The target is a helix-turn-helix protein from Pontibacter: MIFVIVSSCSVVKQREELLKALGIKIKEARIAKGLSHVQLASEADIAVSQVWRIETGKVNVTVVTLYAIADALDVSIYELLDSSRRGI

The starting binder is a nanobody, numbered sequentially along its chain: QVQLQESGGGLVQAGGSLRLSCAASRSLSSRFDMNWYRQPPGMQRELVATIDGDDDPDYADSVKGRFTISRDRARNTVYLQMNSLKPEDTGVYYCNAERVSGGGRPLASYWGQGTQVTVSS

Structure prediction before any mutation:
């Protein structure tokens, strides 16, 4: 049994990959629903620039904001988090 | 209570470059994002580029690699360098300053009056 549990660089990489995977799922769902960044931002009551940052994995989205996005996209949070659950 | 003034628009041939400026009437806190929007003829306004309080930029896919947003805090000015311009970049470009909460909710939003950019083929 071997793992790199105490490496802070490894944990940072896993978080970045998680946030990027989540952002991709959100972008795909938004496009599938035919919504622009402006429309999703309005529906979720968040800034348009924040939608961009979430979709590109540049922000650690809050649970409340993620719930608002999922509701605006008419998808479950499970659908958005499914491919991003790995690691932690 | 914040006034934004854009400048630098004009007519340019396809493949050319322009640099837009957005001067703010006072310095803004690090909680303000500075944004460039554009409104193409007959279309809705769309976000083009953003720079946050930590000077981290982001761009629309259609302009990535061609446009660069930057900020000069000493002059209270944000720039949009637009290279390799295409006719589809034509529109009115607006500067926007927006303060957001920790959860991403917009709390204050200020707009400039816009500057026309026309790219001829």
């Amino acid at each position: 049994m071997i793992f790199v549990i105490v490496s802070s660089c490894s944990v940072v990489k896993q978080r970045e990959e998680l946030l990027k995977a989540l952002g991709i799922k959100i972008k795909e769902a938004r496009i599938a629903k035919g919504l622009s960044h402006v429309q999703l931002a309005s529906e979720a009551d968040i800034a348009v620039s924040q939608v961009w940052r979430i979709e590109t994995g540049k922000v650690n989205v809050t649970v409340v904001t993620l719930y608002a996005i999922a509701d605006a996209l008419d998808v479950s949070i499970y659908e958005l988090l499914d491919s991003s659950r790995r690691g932690i | 209570q914040v006034q934004l003034q854009e400048s630098g628009g004009g007519l340019v041939q396809a493949g050319g470059s322009l640099r837009l400026s957005c001067a703010a009437s006072r310095s803004l806190s690090s909680r303000f994002d500075m944004n460039w929007y554009r409104q193409p003829p007959g279309m809705q306004r769309e976000l083009v580029a953003t720079i946050d309080g930590d000077d981290d930029p982001d761009y629309a896919d259609s302009v990535k690699g061609r446009f660069t947003i930057s900020r000069d805090r000493a002059r209270n000015t944000v720039y949009l360098q637009m290279n390799s311009l295409k006719p589809e970049d034509t529109g009115v470009y607006y500067c926007n300053a927006e303060r957001v909460s920790g959860g991403g909710r917009p709390l204050a939003s200020y707009w400039g009056q816009g500057t026309q950019v026309t790219v001829s083929s």

The site presents Val48, Ser49, Trp52, Arg53 and Thr65 on the target's helices, and Asp45, Ile46, Ala47 and Lys58 on its loops. The nanobody's framework and CDR2 gather around the target's Trp52, aspartates from CDR1 and CDR2 meet its Arg53 and Lys58, and CDR3 runs along its residues 45 to 47. All structures and binding effects described here are predicted by computation, not measured.

The first mutant changes glycine 102 to asparagine in CDR3, where the glycine only grazes the target's Thr62. It is expected to surpass the starting binder in binding the target, and becomes the working design. Asparagine makes no more contact than glycine, so the interface does not explain the gain.

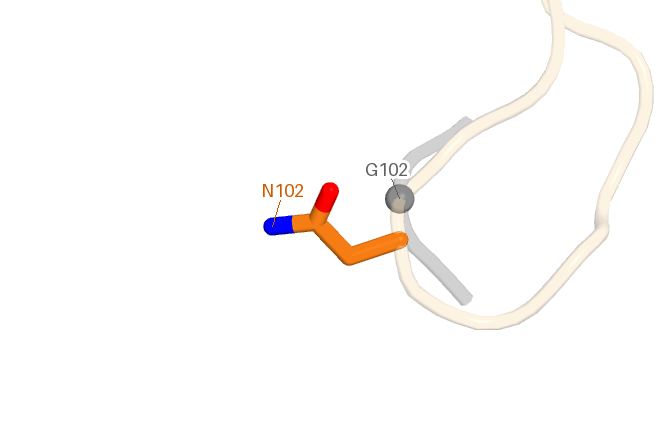
Glycine 102 to asparagine, with the old side chain gray and the new one orange; target residues, blue in these close-ups, are too distant to appear. Here and below, any dashes link polar atoms that lie close in one sampled model; a bond that most other predictions lack is treated as absent in the text.

Tyrosine 59 to phenylalanine alters a CDR2 residue that just brushes the target's Trp52. The modelled complex is about as tight as that of the working design, which stays as it is. The contact remains marginal, suggesting that the hydroxyl contributes little.

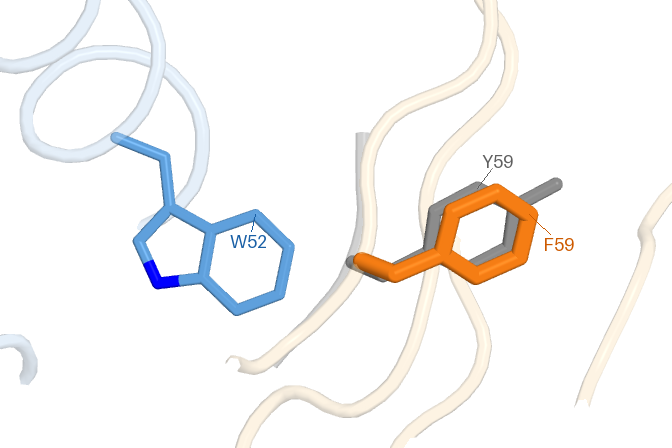
Tyrosine 59 to phenylalanine, with the target's Trp52.

Its neighbor in CDR2 lies against the same Trp52. With aspartate 58 to leucine, the predicted hold on the target tightens, and the substitution is carried forward. Leucine packs against the target's Trp52, Arg53 and Lys58. An indole ring and the hydrocarbon stems of two basic residues probably suit a nonpolar partner better than a carboxylate, which is costly to strip of water.

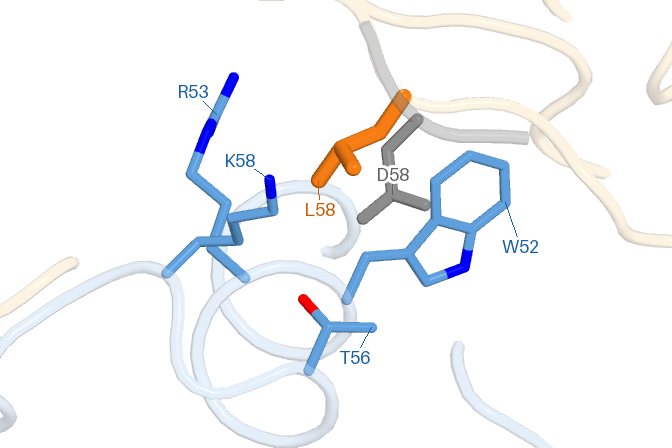
Aspartate 58 to leucine, with the target's Trp52, Arg53, Thr56 and Lys58.

In CDR3, Arg105 rests on the target's Asp45 and forms a salt bridge with it. Given arginine 105 to serine, the mutant is expected to roughly equal the working design and is not kept. Serine hydrogen-bonds to the backbone of that aspartate, so one polar contact apparently stands in for another.

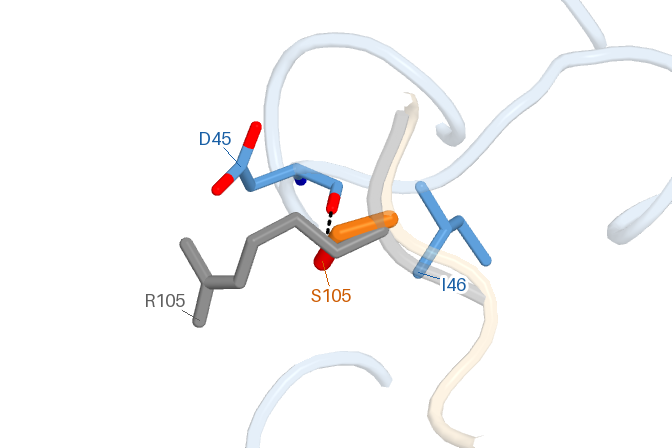
Arginine 105 to serine, with the target's Asp45 and Ile46.

Glycine 104 to phenylalanine replaces a CDR3 residue whose backbone hydrogen-bonds to the backbone of the target's Ala47. The computed complex is far weaker than the working design's. That bond disappears, the ring settles on the target's Val64, and the binder's Pro106 leaves the target's Ile46. A bulky side chain probably cannot fit while the two backbones stay paired.

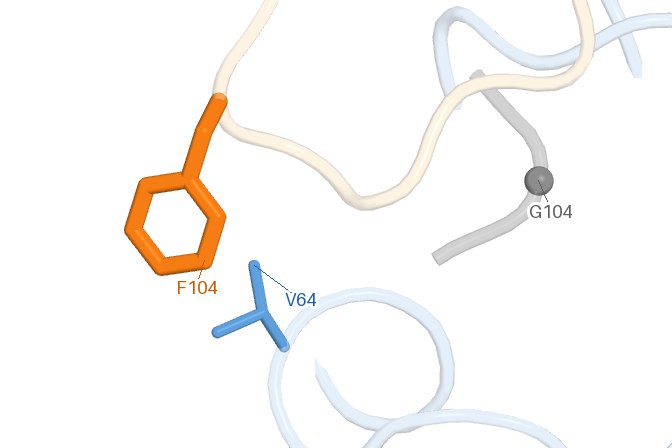
Phenylalanine replacing glycine 104, with the target's Val64 and the old binder overlaid on the new pose.

Further along CDR3, Pro106 sits against the target's Ile46 and Ala47. With proline 106 to aspartate, the predicted hold loosens greatly. Aspartate finds no lasting partner, and the backbone bond from the binder's Gly104 to the target's Ala47 is among the losses. A carboxylate is likely unwelcome beside these nonpolar residues and the target's acidic Asp45.

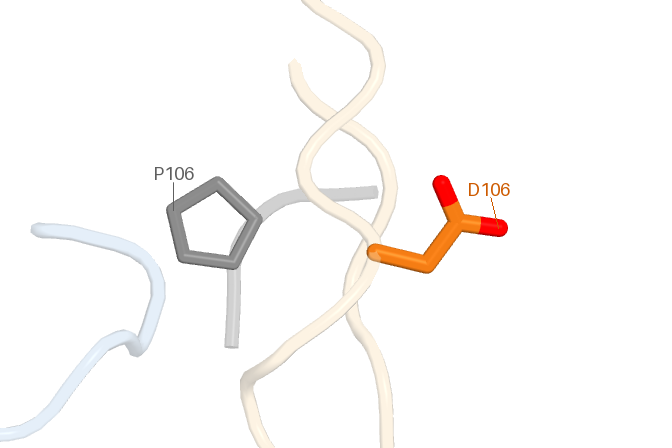
Proline 106 to aspartate, with the old binder overlaid on the new pose and no target residue near enough to draw.

Thr50 of CDR2 packs against the target's Ser49 and Trp52 and hydrogen-bonds to its Arg53. Given threonine 50 to glutamate, the mutant is expected to fall short of the working design. Glutamate forms a salt bridge with that arginine but gives up the packing. The compact threonine's fit seems to be worth more than another charge pair.

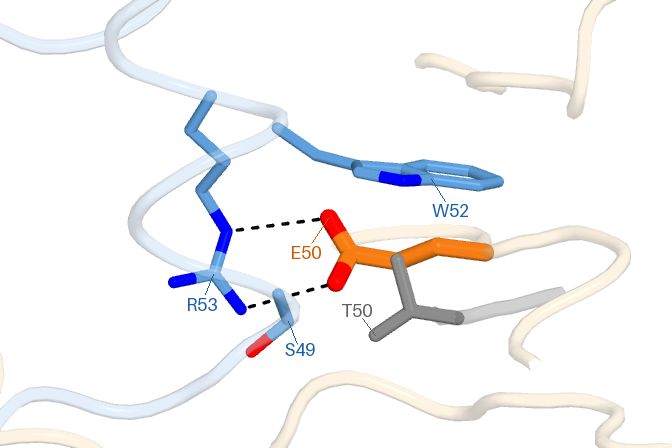
Threonine 50 to glutamate, with the target's Ser49, Trp52 and Arg53.

Asparagine 102 to tyrosine revisits the CDR3 position that skims the target's Thr62. The mutant is predicted to bind about as tightly as the working design, and asparagine stays. Tyrosine also makes only glancing contact. Since two dissimilar residues serve alike, their advantage over glycine may lie in a less flexible loop.

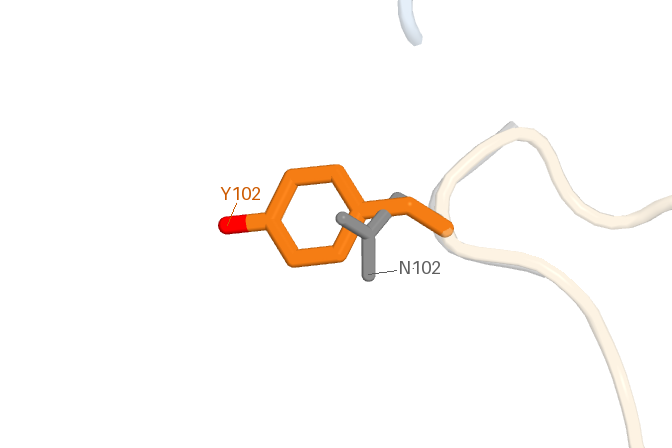
Asparagine 102 to tyrosine, with no target residue close enough to show.

The binder's Leu58 lies against the target's Trp52, Arg53 and Lys58. With leucine 58 to tyrosine, the modelled hold loosens. Tyrosine keeps Trp52 and reaches the target's Thr56, but leaves the two basic residues. Among other shifts, the framework's Leu47 and Ala60 lose contact with the target's Ser49 and Trp52, respectively. The longer ring probably nudges the binder out of its seat.

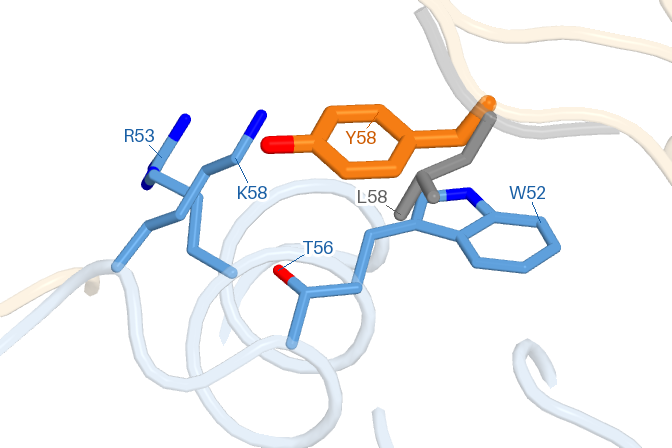
Leucine 58 to tyrosine, with the target's Trp52, Arg53, Thr56 and Lys58 and the old binder overlaid on the new pose.

Tyrosine 59 to phenylalanine is tried again, now beside the binder's Leu58, with the tyrosine still at the fringe of the target's Trp52. The mutant is expected to match the working design, and tyrosine is retained. Phenylalanine is equally peripheral, so the hydroxyl again seems dispensable.

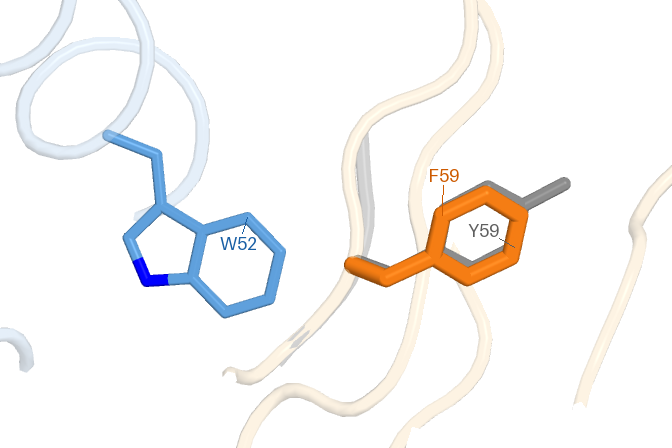
Tyrosine 59 to phenylalanine in the Leu58 background, with the target's Trp52.

Aspartate 33 to tryptophan replaces a CDR1 residue that forms a salt bridge with the target's Arg53. The computed complex is weaker than the working design's. Tryptophan lies against the target's Arg53 and Val59, while the binder's Thr50 loses its packing on the target's Ser49. The new surface apparently fails to repay the loss of a small polar group and the disturbance nearby.

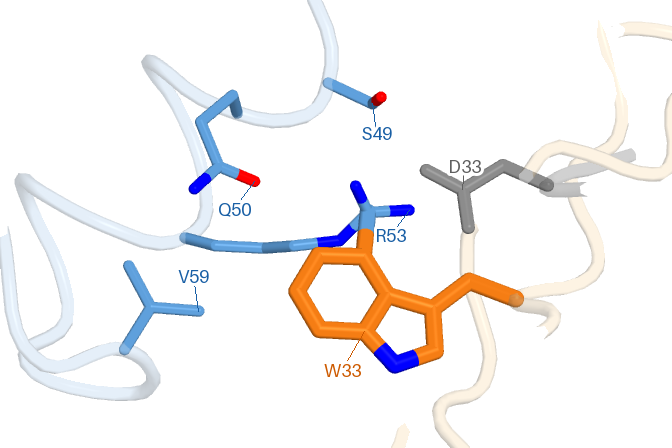
Aspartate 33 to tryptophan, with the target's Ser49, Gln50, Arg53 and Val59.

Arginine 105 to lysine returns to the binder's salt bridge with the target's Asp45. The predicted hold is essentially unchanged, and arginine stays. Lysine preserves both the packing and the charge pair, so arginine's particular shape seems unnecessary.

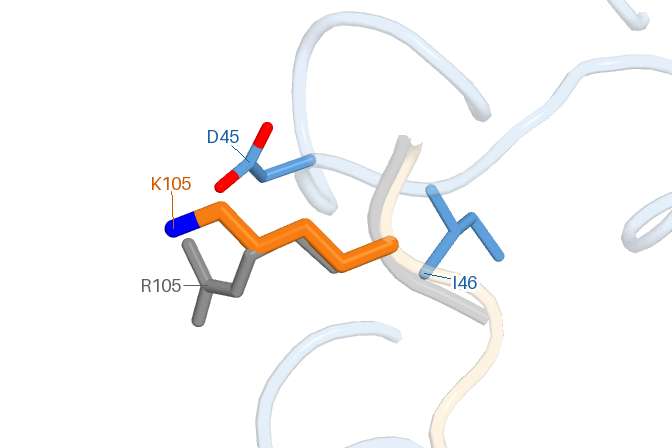
Arginine 105 to lysine, with the target's Asp45 and Ile46.

The next mutant combines leucine 58 to phenylalanine, tyrosine 59 to tryptophan and proline 106 to leucine. Beforehand, the leucine contacts the target's Trp52, Arg53 and Lys58, the tyrosine grazes Trp52, and the proline rests on Ile46 and Ala47. The mutant is expected to fall far short of the working design. The two new aromatic residues keep their predecessors' contacts, but Leu106 only brushes the target's residues 45 to 47, and the binder's Gly103 loses its bond to the target's Thr65. Displacement of CDR3 is a plausible cause, though no single substitution can be blamed.

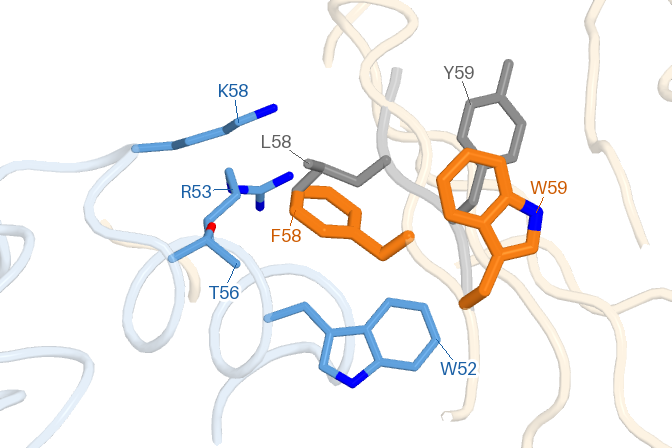
Leucine 58 to phenylalanine and tyrosine 59 to tryptophan, with the target's Trp52, Arg53, Thr56 and Lys58.

Arginine 105 to leucine puts a hydrocarbon in place of the binder's partner for the target's Asp45. The modelled complex is less tight than the working design's. Leucine hardly reaches the aspartate. Arginine, lysine and serine can each donate a hydrogen bond there, which is probably what leucine lacks.

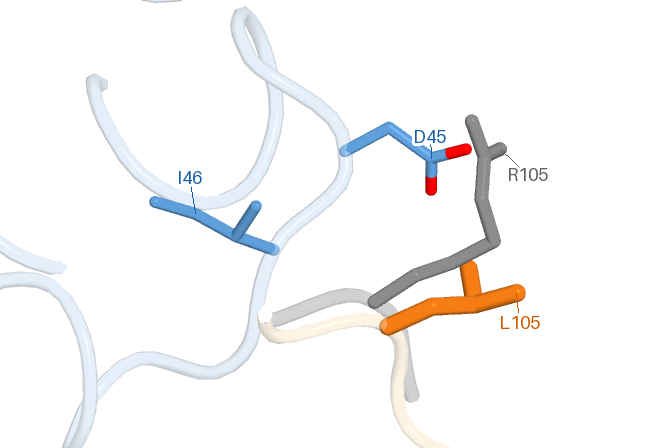
Arginine 105 to leucine, with the target's Asp45 and Ile46.

Gly103 of CDR3 hydrogen-bonds through its backbone to the target's Thr65. With glycine 103 to proline, the predicted hold loosens sharply. Proline makes no stable contact, and the binder's Gly104 and Pro106 both lose the target's Ala47. With no amide hydrogen and a restricted backbone, proline likely prevents the loop from taking its binding shape.

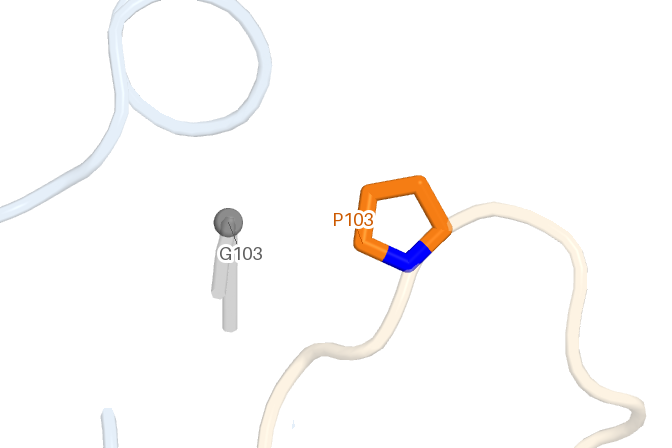
Proline replacing glycine 103, with the old binder overlaid on the new pose and no target residue within drawing range.

Another mutant joins methionine 34 to leucine, glycine 104 to serine and proline 106 to alanine. The methionine, in CDR1, has no regular target contact, the glycine pairs with the backbone of the target's Ala47, and the proline rests on its Ile46 and Ala47. The mutant is expected to surpass the working design and replaces it. Ser104 keeps the backbone bond, packs against the target's Ile46 and Gln50, and hydrogen-bonds to that glutamine. Ala106 only grazes the target, and Leu34 stays clear of it. The binder's Asp33 trades its salt bridge with the target's Arg53 for a hydrogen bond to Gln50, and the binder's Thr50 also releases the arginine. Serine seems small enough to add contacts without separating the backbones, but the credit belongs to the three substitutions together.

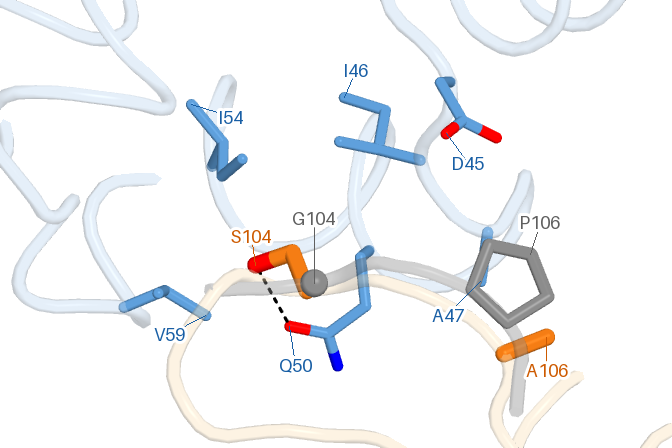
Glycine 104 to serine and proline 106 to alanine, with target residues including Asp45, Ile46, Ala47 and Gln50.

This mutant, carrying Leu34, Leu58, Asn102, Ser104 and Ala106, is the best design overall. It is predicted to bind far better than the starting nanobody, with moderate confidence in the modelled interface: QVQLQESGGGLVQAGGSLRLSCAASRSLSSRFDLNWYRQPPGMQRELVATIDGDDDPLYADSVKGRFTISRDRARNTVYLQMNSLKPEDTGVYYCNAERVSNGSRALASYWGQGTQVTVSS

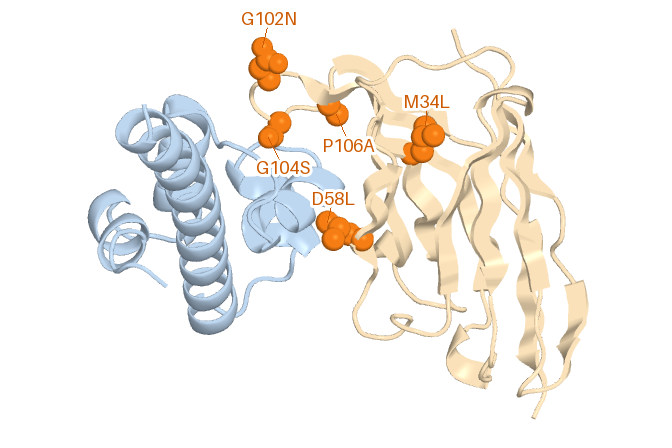
The final complex, with the target pale blue, the binder pale orange and the side chains that differ from the start as orange spheres.

The predictions favor a binder that surrounds the target's Trp52 with modest side chains: Leu47, Thr50, Ala60 and, at position 58, leucine in preference to aspartate or tyrosine. Around this patch, the binder's Asp52 and Asp56 pair with the target's Arg53, Asp56 also meets Lys58, and Asp33 supplies a small polar partner for the target's Ser49 and Gln50. Glutamate at binder position 50 and tryptophan at 33 are disfavored.

In CDR3, the predictions favor preserving the backbone bonds from Gly103 to the target's Thr65 and from position 104 to its Ala47. That points to glycine at 103, a small residue such as serine at 104, a hydrogen-bond donor at 105 facing the target's Asp45, and compact proline or alanine at 106. Position 102 does better with asparagine or tyrosine than with glycine. The largest predicted losses all accompany disturbance of this loop, so proline at 103, a bulky ring at 104 and an acid at 106 are the chief things to avoid.